The target is a response regulatory domain-containing protein from Mesangiospermae.

Target sequence: MAAGRMGLGGEGSASPPPHVLAVDDSSVDRAVIASILRSSQFRVTAVDSGKRALELLGSEPNVSMIITDYWMPEMTGYELLKKVKESSRLKEIPVVIMSSENVPTRINRCLEEGAEDFLLKPVRPADVSRLCSRVLR

Starting minibinder sequence: SSFFDFLDEVYDGFEEQLKSEAPNQKIFDILLKMLTDFFKAARDYFEAEADKLTEDEMFNIFYDKLTEFRKIIKKELKRLINQ

This is the structural model for those sequences.
Amino acid sequence: MAAGRMGLGGEGSASPPPHVLAVDDSSVDRAVIASILRSSQFRVTAVDSGKRALELLGSEPNVSMIITDYWMPEMTGYELLKKVKESSRLKEIPVVIMSSENVPTRINRCLEEGAEDFLLKPVRPADVSRLCSRVLR
Amino acid sequence: SSFFDFLDEVYDGFEEQLKSEAPNQKIFDILLKMLTDFFKAARDYFEAEADKLTEDEMFNIFYDKLTEFRKIIKKELKRLINQ
Repeated sequence: MAAGRMGLGGEGSASPPPHVLAVDDSSVDRAVIASILRSSQFRVTAVDSGKRALELLGSEPNVSMIITDYWMPEMTGYELLKKVKESSRLKEIPVVIMSSENVPTRINRCLEEGAEDFLLKPVRPADVSRLCSRVLR
Repeated sequence: SSFFDFLDEVYDGFEEQLKSEAPNQKIFDILLKMLTDFFKAARDYFEAEADKLTEDEMFNIFYDKLTEFRKIIKKELKRLINQ
């Protein structure tokens, strides 16, 4: 199942599953998104802040996608997006923003800053499947 | 199944939230009972309906109920704090 999503290479050694970094300060929402992602055969690290996300990105090779809540204490998902896209090492990592609010100007700012997508909560398994087929190879 | 693993993980995340938000053990115990009852009822329902529902359907039904339950628990927490 997951092999087709990871661009099955046919090599003699198994490729590790794609690693997704999930960022959300709500323990319930974090559990929801992490569980949906894991059911789609991703390796998931879930953190509760943008600062901890940046720390992990500093030490973890090969993060394939970041999915982050917008409103978080100290560092918003928008600020996290900017920091990722300003880094020559990290800028190619797709960043998806999640929010409970449909605010067109905020959506446009995120997309203009290089967000791969902007999803309204609740994020559903179909949303994750669509993202995975489009952004992960 | 991955849906029932999802229920377990969300329960754990919710318990963590209640532990953080409840100001004392008495209030935590009240909210935890509500949480346990909600998840037991959900598990019983989906186990009974598992051969009639896809996992996507189970997720969508549960998520809508979870959203409503989060409102109920938040209101109850505020009420208990204000006693």

All structures and binding outcomes here are computed predictions, not measurements.

## Mutant 1: E16K

Problem: Binder E16, on helix 1, rests against target S27 and forms a salt bridge with target R30. Is E16K a gain-of-affinity substitution?

Solution: No, it reduces predicted affinity. K16 finds no steady partner, binder G13 and Q17 lose their backbone hydrogen bonds to target S27, and Q17 leaves target V28. Lysine probably repels R30, loosening this stretch of helix. The starting design stays.

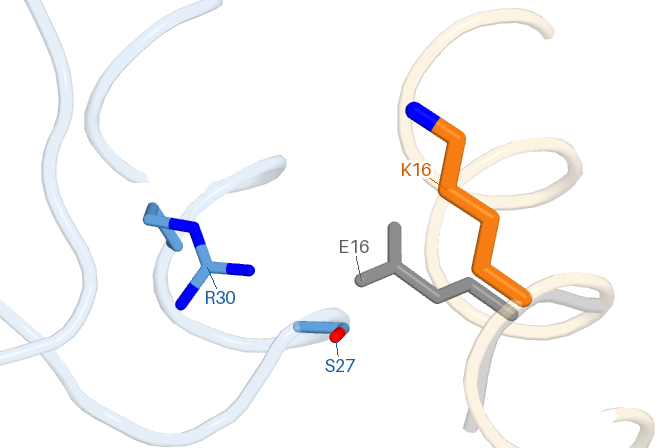
E16K beside target S27 and R30, with the old side chain gray, the new one orange and target residues blue. Dashes in these pictures mark polar contacts in a single prediction; the description keeps to bonds found in a majority of the models.

## Mutant 2: F59Y

Problem: Binder F59, on helix 3, lies against target P125. True or false: the F59Y mutant would outperform the starting design.

Solution: True, it is predicted to bind better, and F59Y is carried forward. Y59 still meets P125, keeping the aromatic ring and adding a hydroxyl. The unchanged contact does not explain the gain.

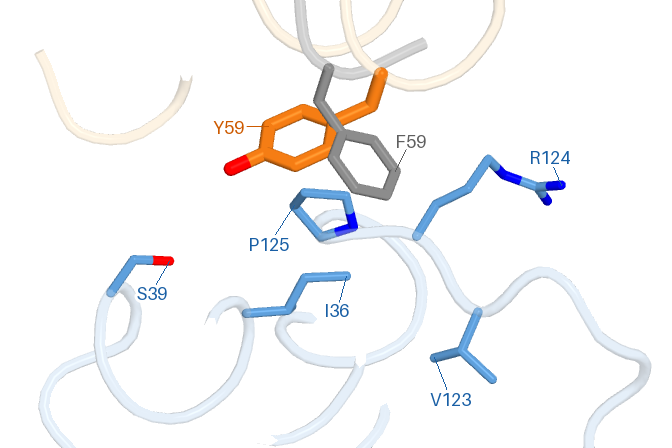
F59Y with target I36, S39, V123, R124 and P125.

## Mutant 3: F6T

Problem: Binder F6, on helix 1, covers target V32 and I36. If F6T were made, would binding suffer?

Solution: Yes, predicted binding suffers, so F6 stays. T6 touches target S35 instead. Binder V10 and Y59 pick up target A31 and S39 respectively, but binder E9 loses S35 and binder Y63 loses its hydrogen bond to the target V123 backbone. Threonine is probably too small and polar for this hydrophobic patch.

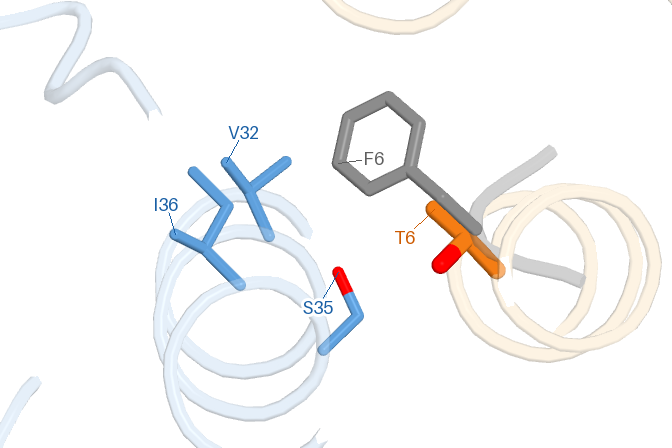
F6T with target V32, S35 and I36.

## Mutant 4: F14M

Problem: Binder F14, on helix 1, presses against target V28. Were the binder to carry F14M, how would it fare relative to the best design so far?

Solution: Likely far worse, and F14 is retained. The mutant has no reliable modelled placement on the target, so its contacts cannot be read. Flexible methionine may lack the shape and support that the ring provides.

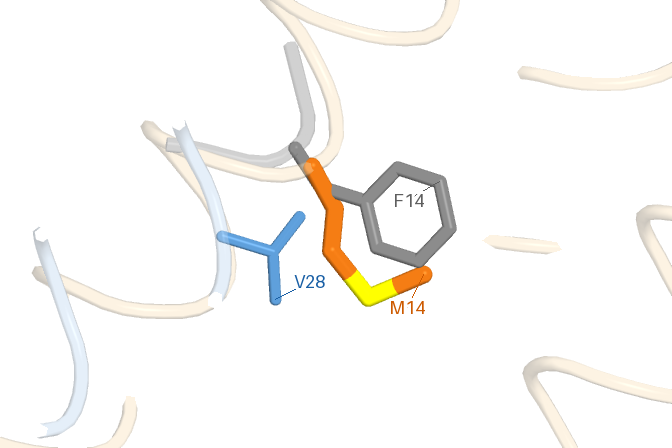
F14M beside target V28.

## Mutant 5: Y59M and R70E

Problem: On helix 3, binder Y59 touches target P125, while binder R70 contacts target V28 and forms a salt bridge with target D29. Is Y59M with R70E a gain-of-affinity pair?

Solution: No, predicted affinity falls sharply, and neither is kept. No trustworthy bound arrangement emerges. Glutamate would plausibly repel D29, and methionine removes the ring beside P125, but their effects cannot be separated.

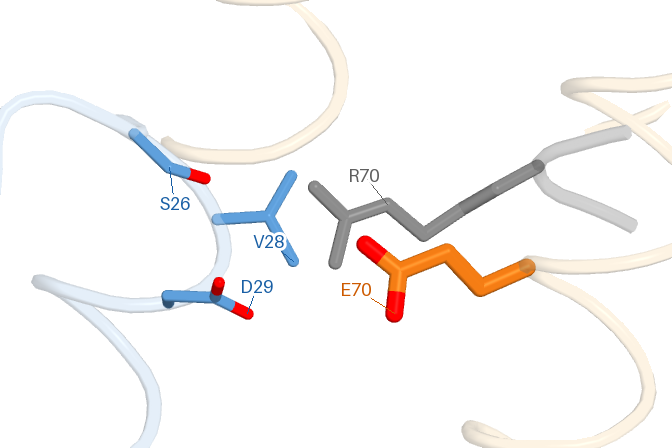
R70E with target S26, V28 and D29.

## Mutant 6: G13A

Problem: Binder G13, on helix 1, makes a backbone hydrogen bond to target S27. True or false: the G13A mutant would outperform the best design so far.

Solution: False, it is predicted to do far worse, and glycine stays. A13 only grazes target S27, V28 and A31. Binder E9 loses its packing against target S35, and binder E16 loses target S27 and R30. In this sequence background, the added methyl may hinder the helix's close approach.

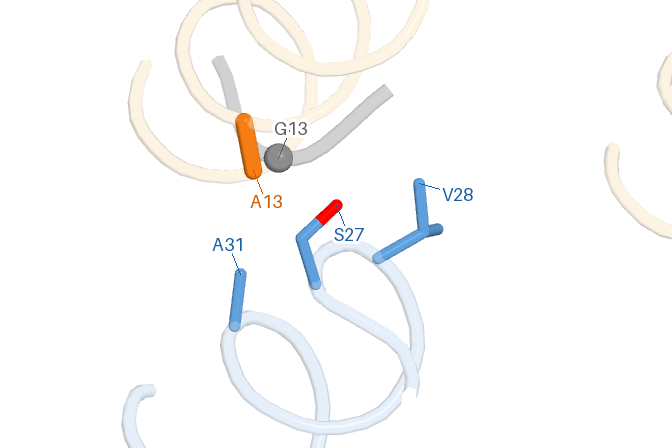
G13A with target S27, V28 and A31.

## Mutant 7: D5S and D56E

Problem: Binder D5, on helix 1, has no lasting target contact, and binder D56, on helix 3, just brushes target P125. If D5S and D56E were made, would binding suffer?

Solution: No, predicted binding actually improves, and both are carried forward. Neither new residue holds a steady contact with the target, so contacts do not explain the gain. Removing a negative charge or introducing helix-friendly glutamate might help, but neither substitution can be credited alone.

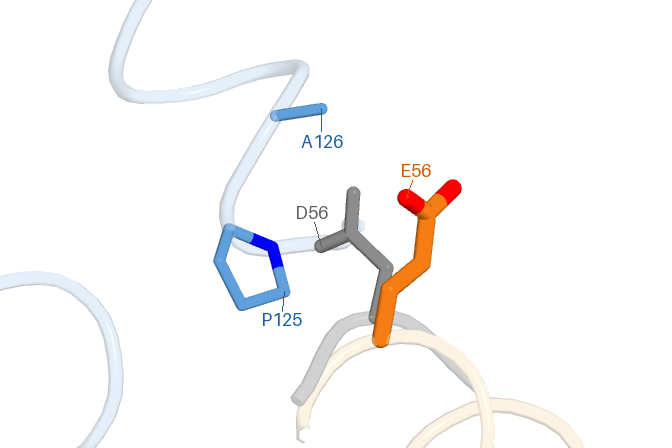
D56E near target P125 and A126.

## Mutant 8: G13L and E16N

Problem: Binder G13 and E16 both meet target S27, and E16 also pairs with target R30. Were the binder to carry G13L and E16N, how would it fare?

Solution: Likely far worse than the best design so far, so both are dropped. The complex cannot be modelled with confidence. Leucine may crowd the target, while neutral asparagine cannot form the salt bridge; either or both could be responsible.

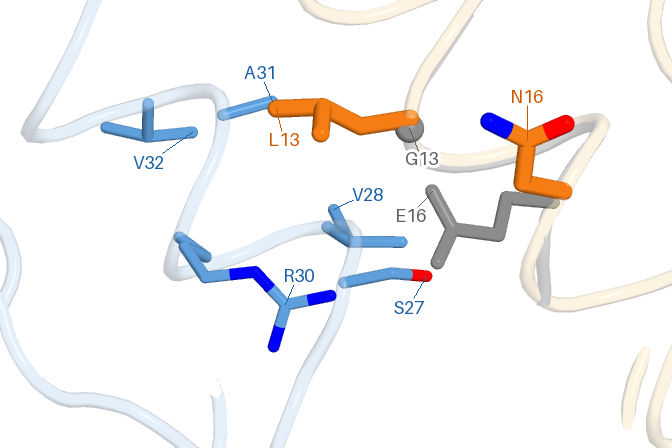
G13L and E16N laid onto the earlier design's pose, with target S27, V28, R30, A31 and V32.

## Mutant 9: Y63L

Problem: Binder Y63, on helix 3, contacts target V32, P122 and R124 and hydrogen-bonds to the target V123 backbone. Is Y63L a gain-of-affinity substitution?

Solution: Yes, predicted affinity improves, and Y63L is carried forward. L63 keeps P122 and R124 but gives up V32 and the hydrogen bond, while binder D64 gains a salt bridge with R124. This site may prefer a nonpolar side chain, since a hydrogen bond does not always repay the cost of taking a hydroxyl out of water.

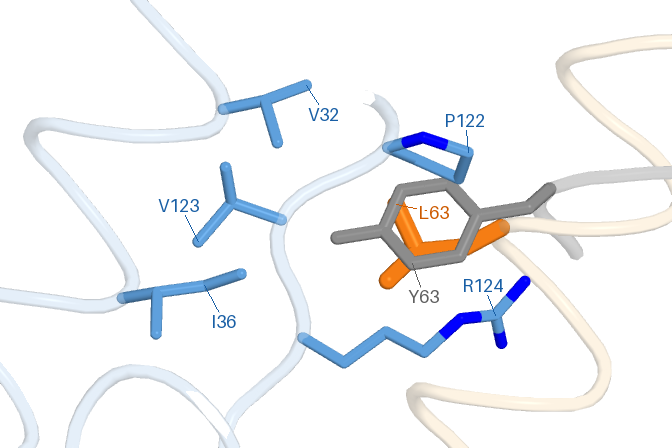
Y63L with target V32, I36, P122, V123 and R124.

## Mutant 10: L63F

Problem: Binder L63 sits against target P122 and R124. True or false: the L63F mutant would outperform the best design so far.

Solution: False, the two are predicted to roughly tie, and leucine stays. F63 keeps both contacts and reaches target V32, but binder D64 loses its salt bridge with R124. The extra packing may offset the lost charge pair.

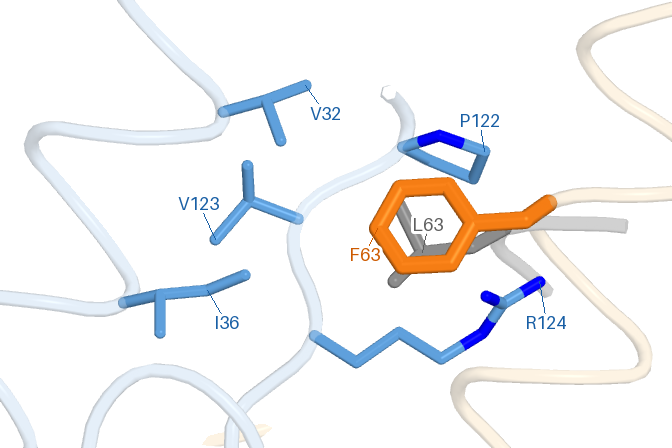
L63F with target V32, I36, P122, V123 and R124.

## Mutant 11: F14Y and N60H

Problem: Binder F14 touches target V28, and binder N60, on helix 3, hydrogen-bonds to target R124. If F14Y and N60H were made, would binding suffer?

Solution: Yes, modelled binding suffers, and neither is kept. Y14 still meets V28, H60 hydrogen-bonds to R124 with an added backbone bond, and binder Q17 gains a hydrogen bond to target S26. These contacts do not explain the decline. A hydroxyl near nonpolar V28 could be costly, as could histidine beside arginine.

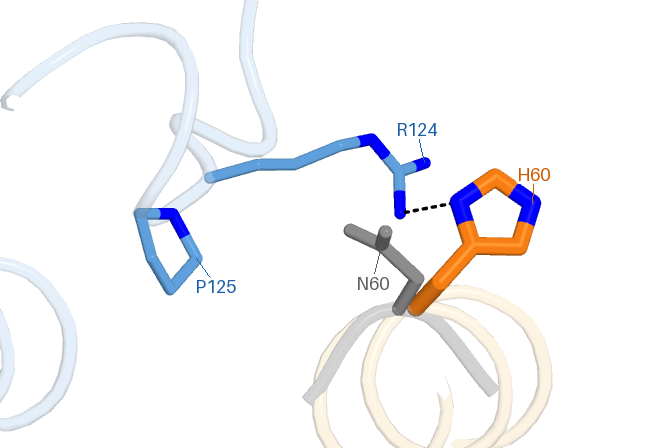
N60H with target R124 and P125.

## Mutant 12: Q17F

Problem: Binder Q17, on helix 1, makes a backbone hydrogen bond to target S27 and leans on target V28. Were the binder to carry Q17F, how would it fare?

Solution: Likely on par with the best design so far, which keeps Q17. F17 preserves both interactions, suggesting that neither needs glutamine's side-chain amide.

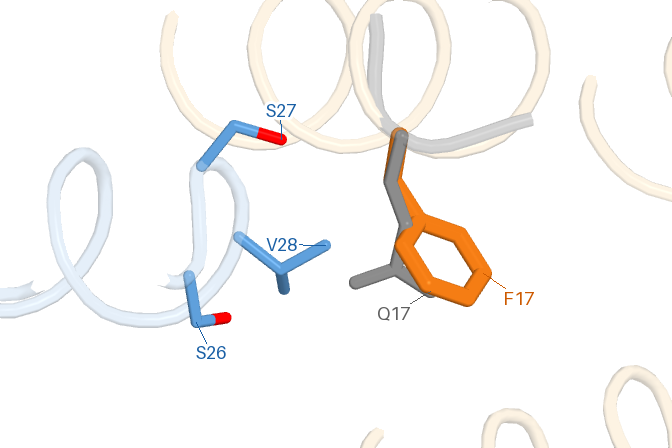
Q17F with target S26, S27 and V28.

## Mutant 13: G13Y

Problem: Binder G13 approaches target S27 through a backbone hydrogen bond. Is G13Y a gain-of-affinity substitution?

Solution: No, it greatly reduces predicted affinity and is dropped. Y13 trades that bond for contact with target A31. Binder Q17 gains a hydrogen bond to S27, but binder F6, E9 and E16 lose packing against target I36, S35 and S27 respectively. The bulky ring probably displaces helix 1.

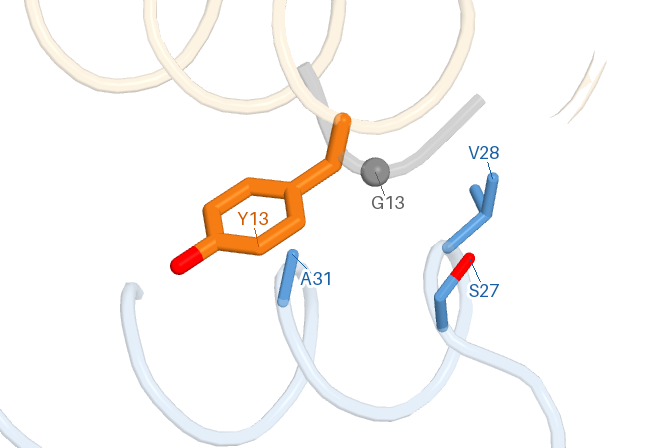
G13Y with target S27, V28 and A31.

## Mutant 14: G13A

Problem: Binder G13 still bonds to target S27 in a design that now includes D5S, D56E and Y63L. True or false: G13A would outperform the best design so far in this background.

Solution: False, the predictions are about level, and glycine stays. A13 keeps the backbone bond and nestles against S27, although binder E9 again loses packing with target S35, and binder E16 loses target S27 and R30. Given its large penalty in mutant 6, tolerance of alanine seems to depend on the rest of the binder.

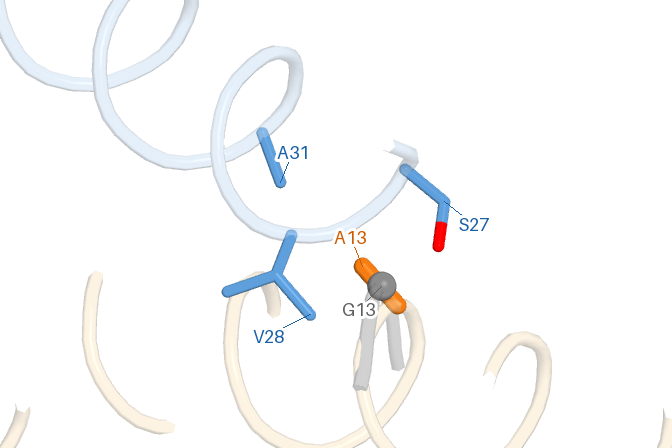
G13A beside target S27, V28 and A31.

## Mutant 15: S2K

Problem: Binder S2, at the start of helix 1, makes only glancing contact with target S39. If S2K were made, would binding suffer?

Solution: No, predicted binding holds steady, and S2 remains. The longer lysine lies against S39 and hydrogen-bonds to its backbone. Such contacts at the rim probably add little because water competes for them.

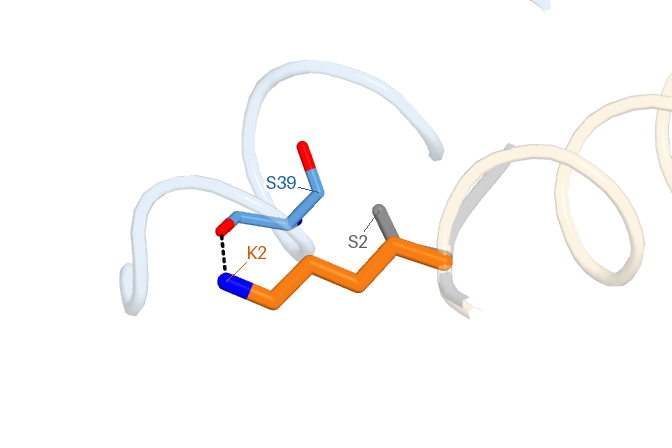
S2K beside target S39.

## Mutant 16: F6Y and Y59I

Problem: Binder F6 contacts target V32, S35 and I36, while binder Y59 spans target I36 and P125. Were the binder to carry F6Y and Y59I, how would it fare?

Solution: Likely far worse than the best design so far, so neither is kept. Y6 loses V32 and I59 loses I36, although binder E56 gains contact with P125. Poorer coverage of the hydrophobic patch is a plausible cause, but neither substitution is tested alone.

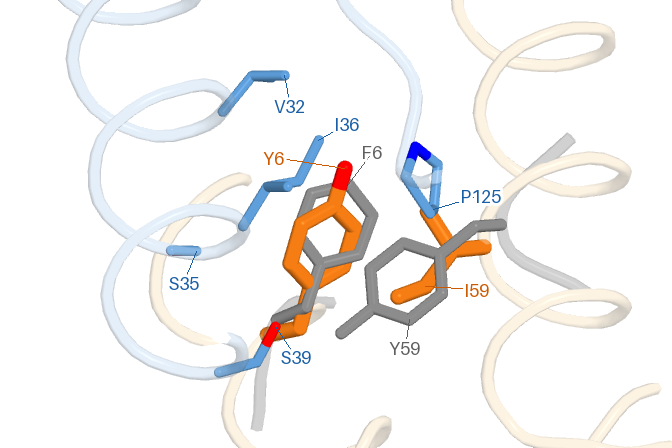
F6Y and Y59I with target V32, S35, I36, S39 and P125.

## Mutant 17: S2Q and E9D

Problem: On helix 1, binder S2 skims target S39, and binder E9 touches and hydrogen-bonds to target S35. Is S2Q with E9D a gain-of-affinity pair?

Solution: No, predicted affinity is essentially unchanged, and neither is adopted. Q2 rests against S39, and D9 keeps both interactions with S35. The shorter acid apparently still reaches its partner.

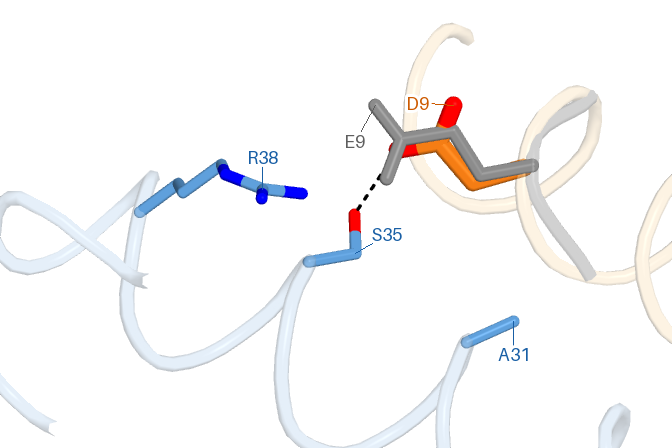
E9D with target A31, S35 and R38.

## Mutant 18: F14I

Problem: Binder F14 sets its ring against target V28. True or false: the F14I mutant would outperform the best design so far.

Solution: False, it is predicted to do far worse, and F14 stays. I14 still touches V28, but binder F6 and E9 lose packing against target I36 and S35 respectively, and binder E16 loses its salt bridge with target R30. Together with F14M, this suggests that hydrophobicity alone is insufficient and that the ring helps seat helix 1.

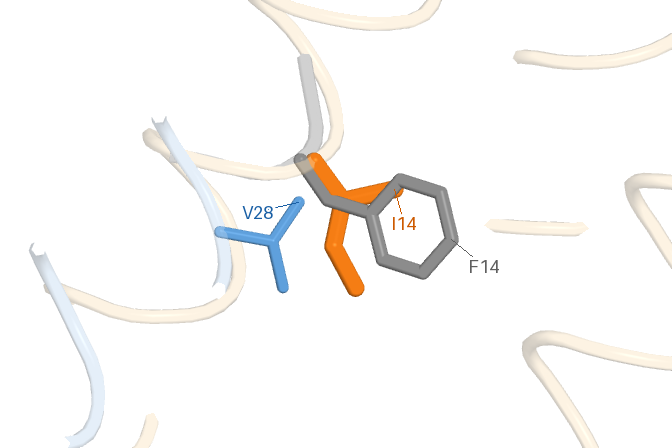
F14I beside target V28.

## What this target wants from a binder

The best design overall is mutant 9, carrying D5S, D56E, F59Y and Y63L. It is predicted to bind far better than the starting design, with a confidently modelled interface.

Final sequence: SSFFSFLDEVYDGFEEQLKSEAPNQKIFDILLKMLTDFFKAARDYFEAEADKLTEEEMYNIFLDKLTEFRKIIKKELKRLINQ

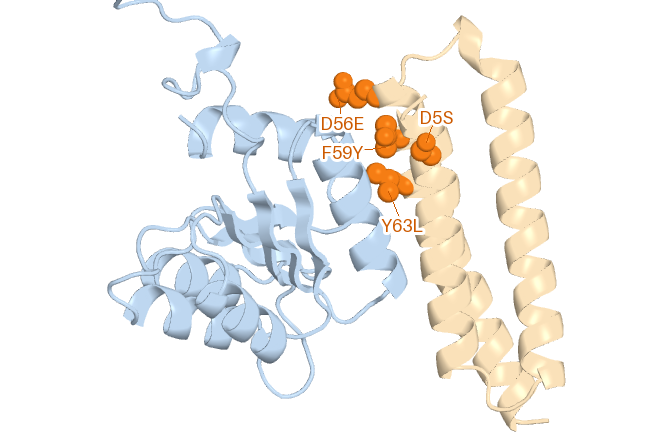
The whole final complex, with the target pale blue, the binder pale orange and side chains that differ from the start as orange spheres.

On binder helix 1, the predictions favor phenylalanine at position 6 against target V32 and I36, with binder V10 also on V32, and phenylalanine at 14 against target V28. Glycine is the safest choice at 13, beside target S27, and glutamate at 16 complements target R30. Position 9 appears to accept either acid opposite target S35, while positions 2 and 17 tolerate the alternatives tried.

On binder helix 3, they favor tyrosine at 59 against target I36 and P125, and leucine or phenylalanine at 63 against target P122 and R124. Binder N60 and D64 give R124 polar partners, and binder R70 pairs with target D29, though none of these binder positions is tested alone. Serine at 5 and glutamate at 56 are favored as a pair, without steady target contacts.

The predictions argue against bulk at binder position 13, where even alanine is risky, against removing the rings at 6 and 14, and against placing like charges opposite target R30 or, less certainly, D29. Extra contacts alone do not ensure better predicted binding.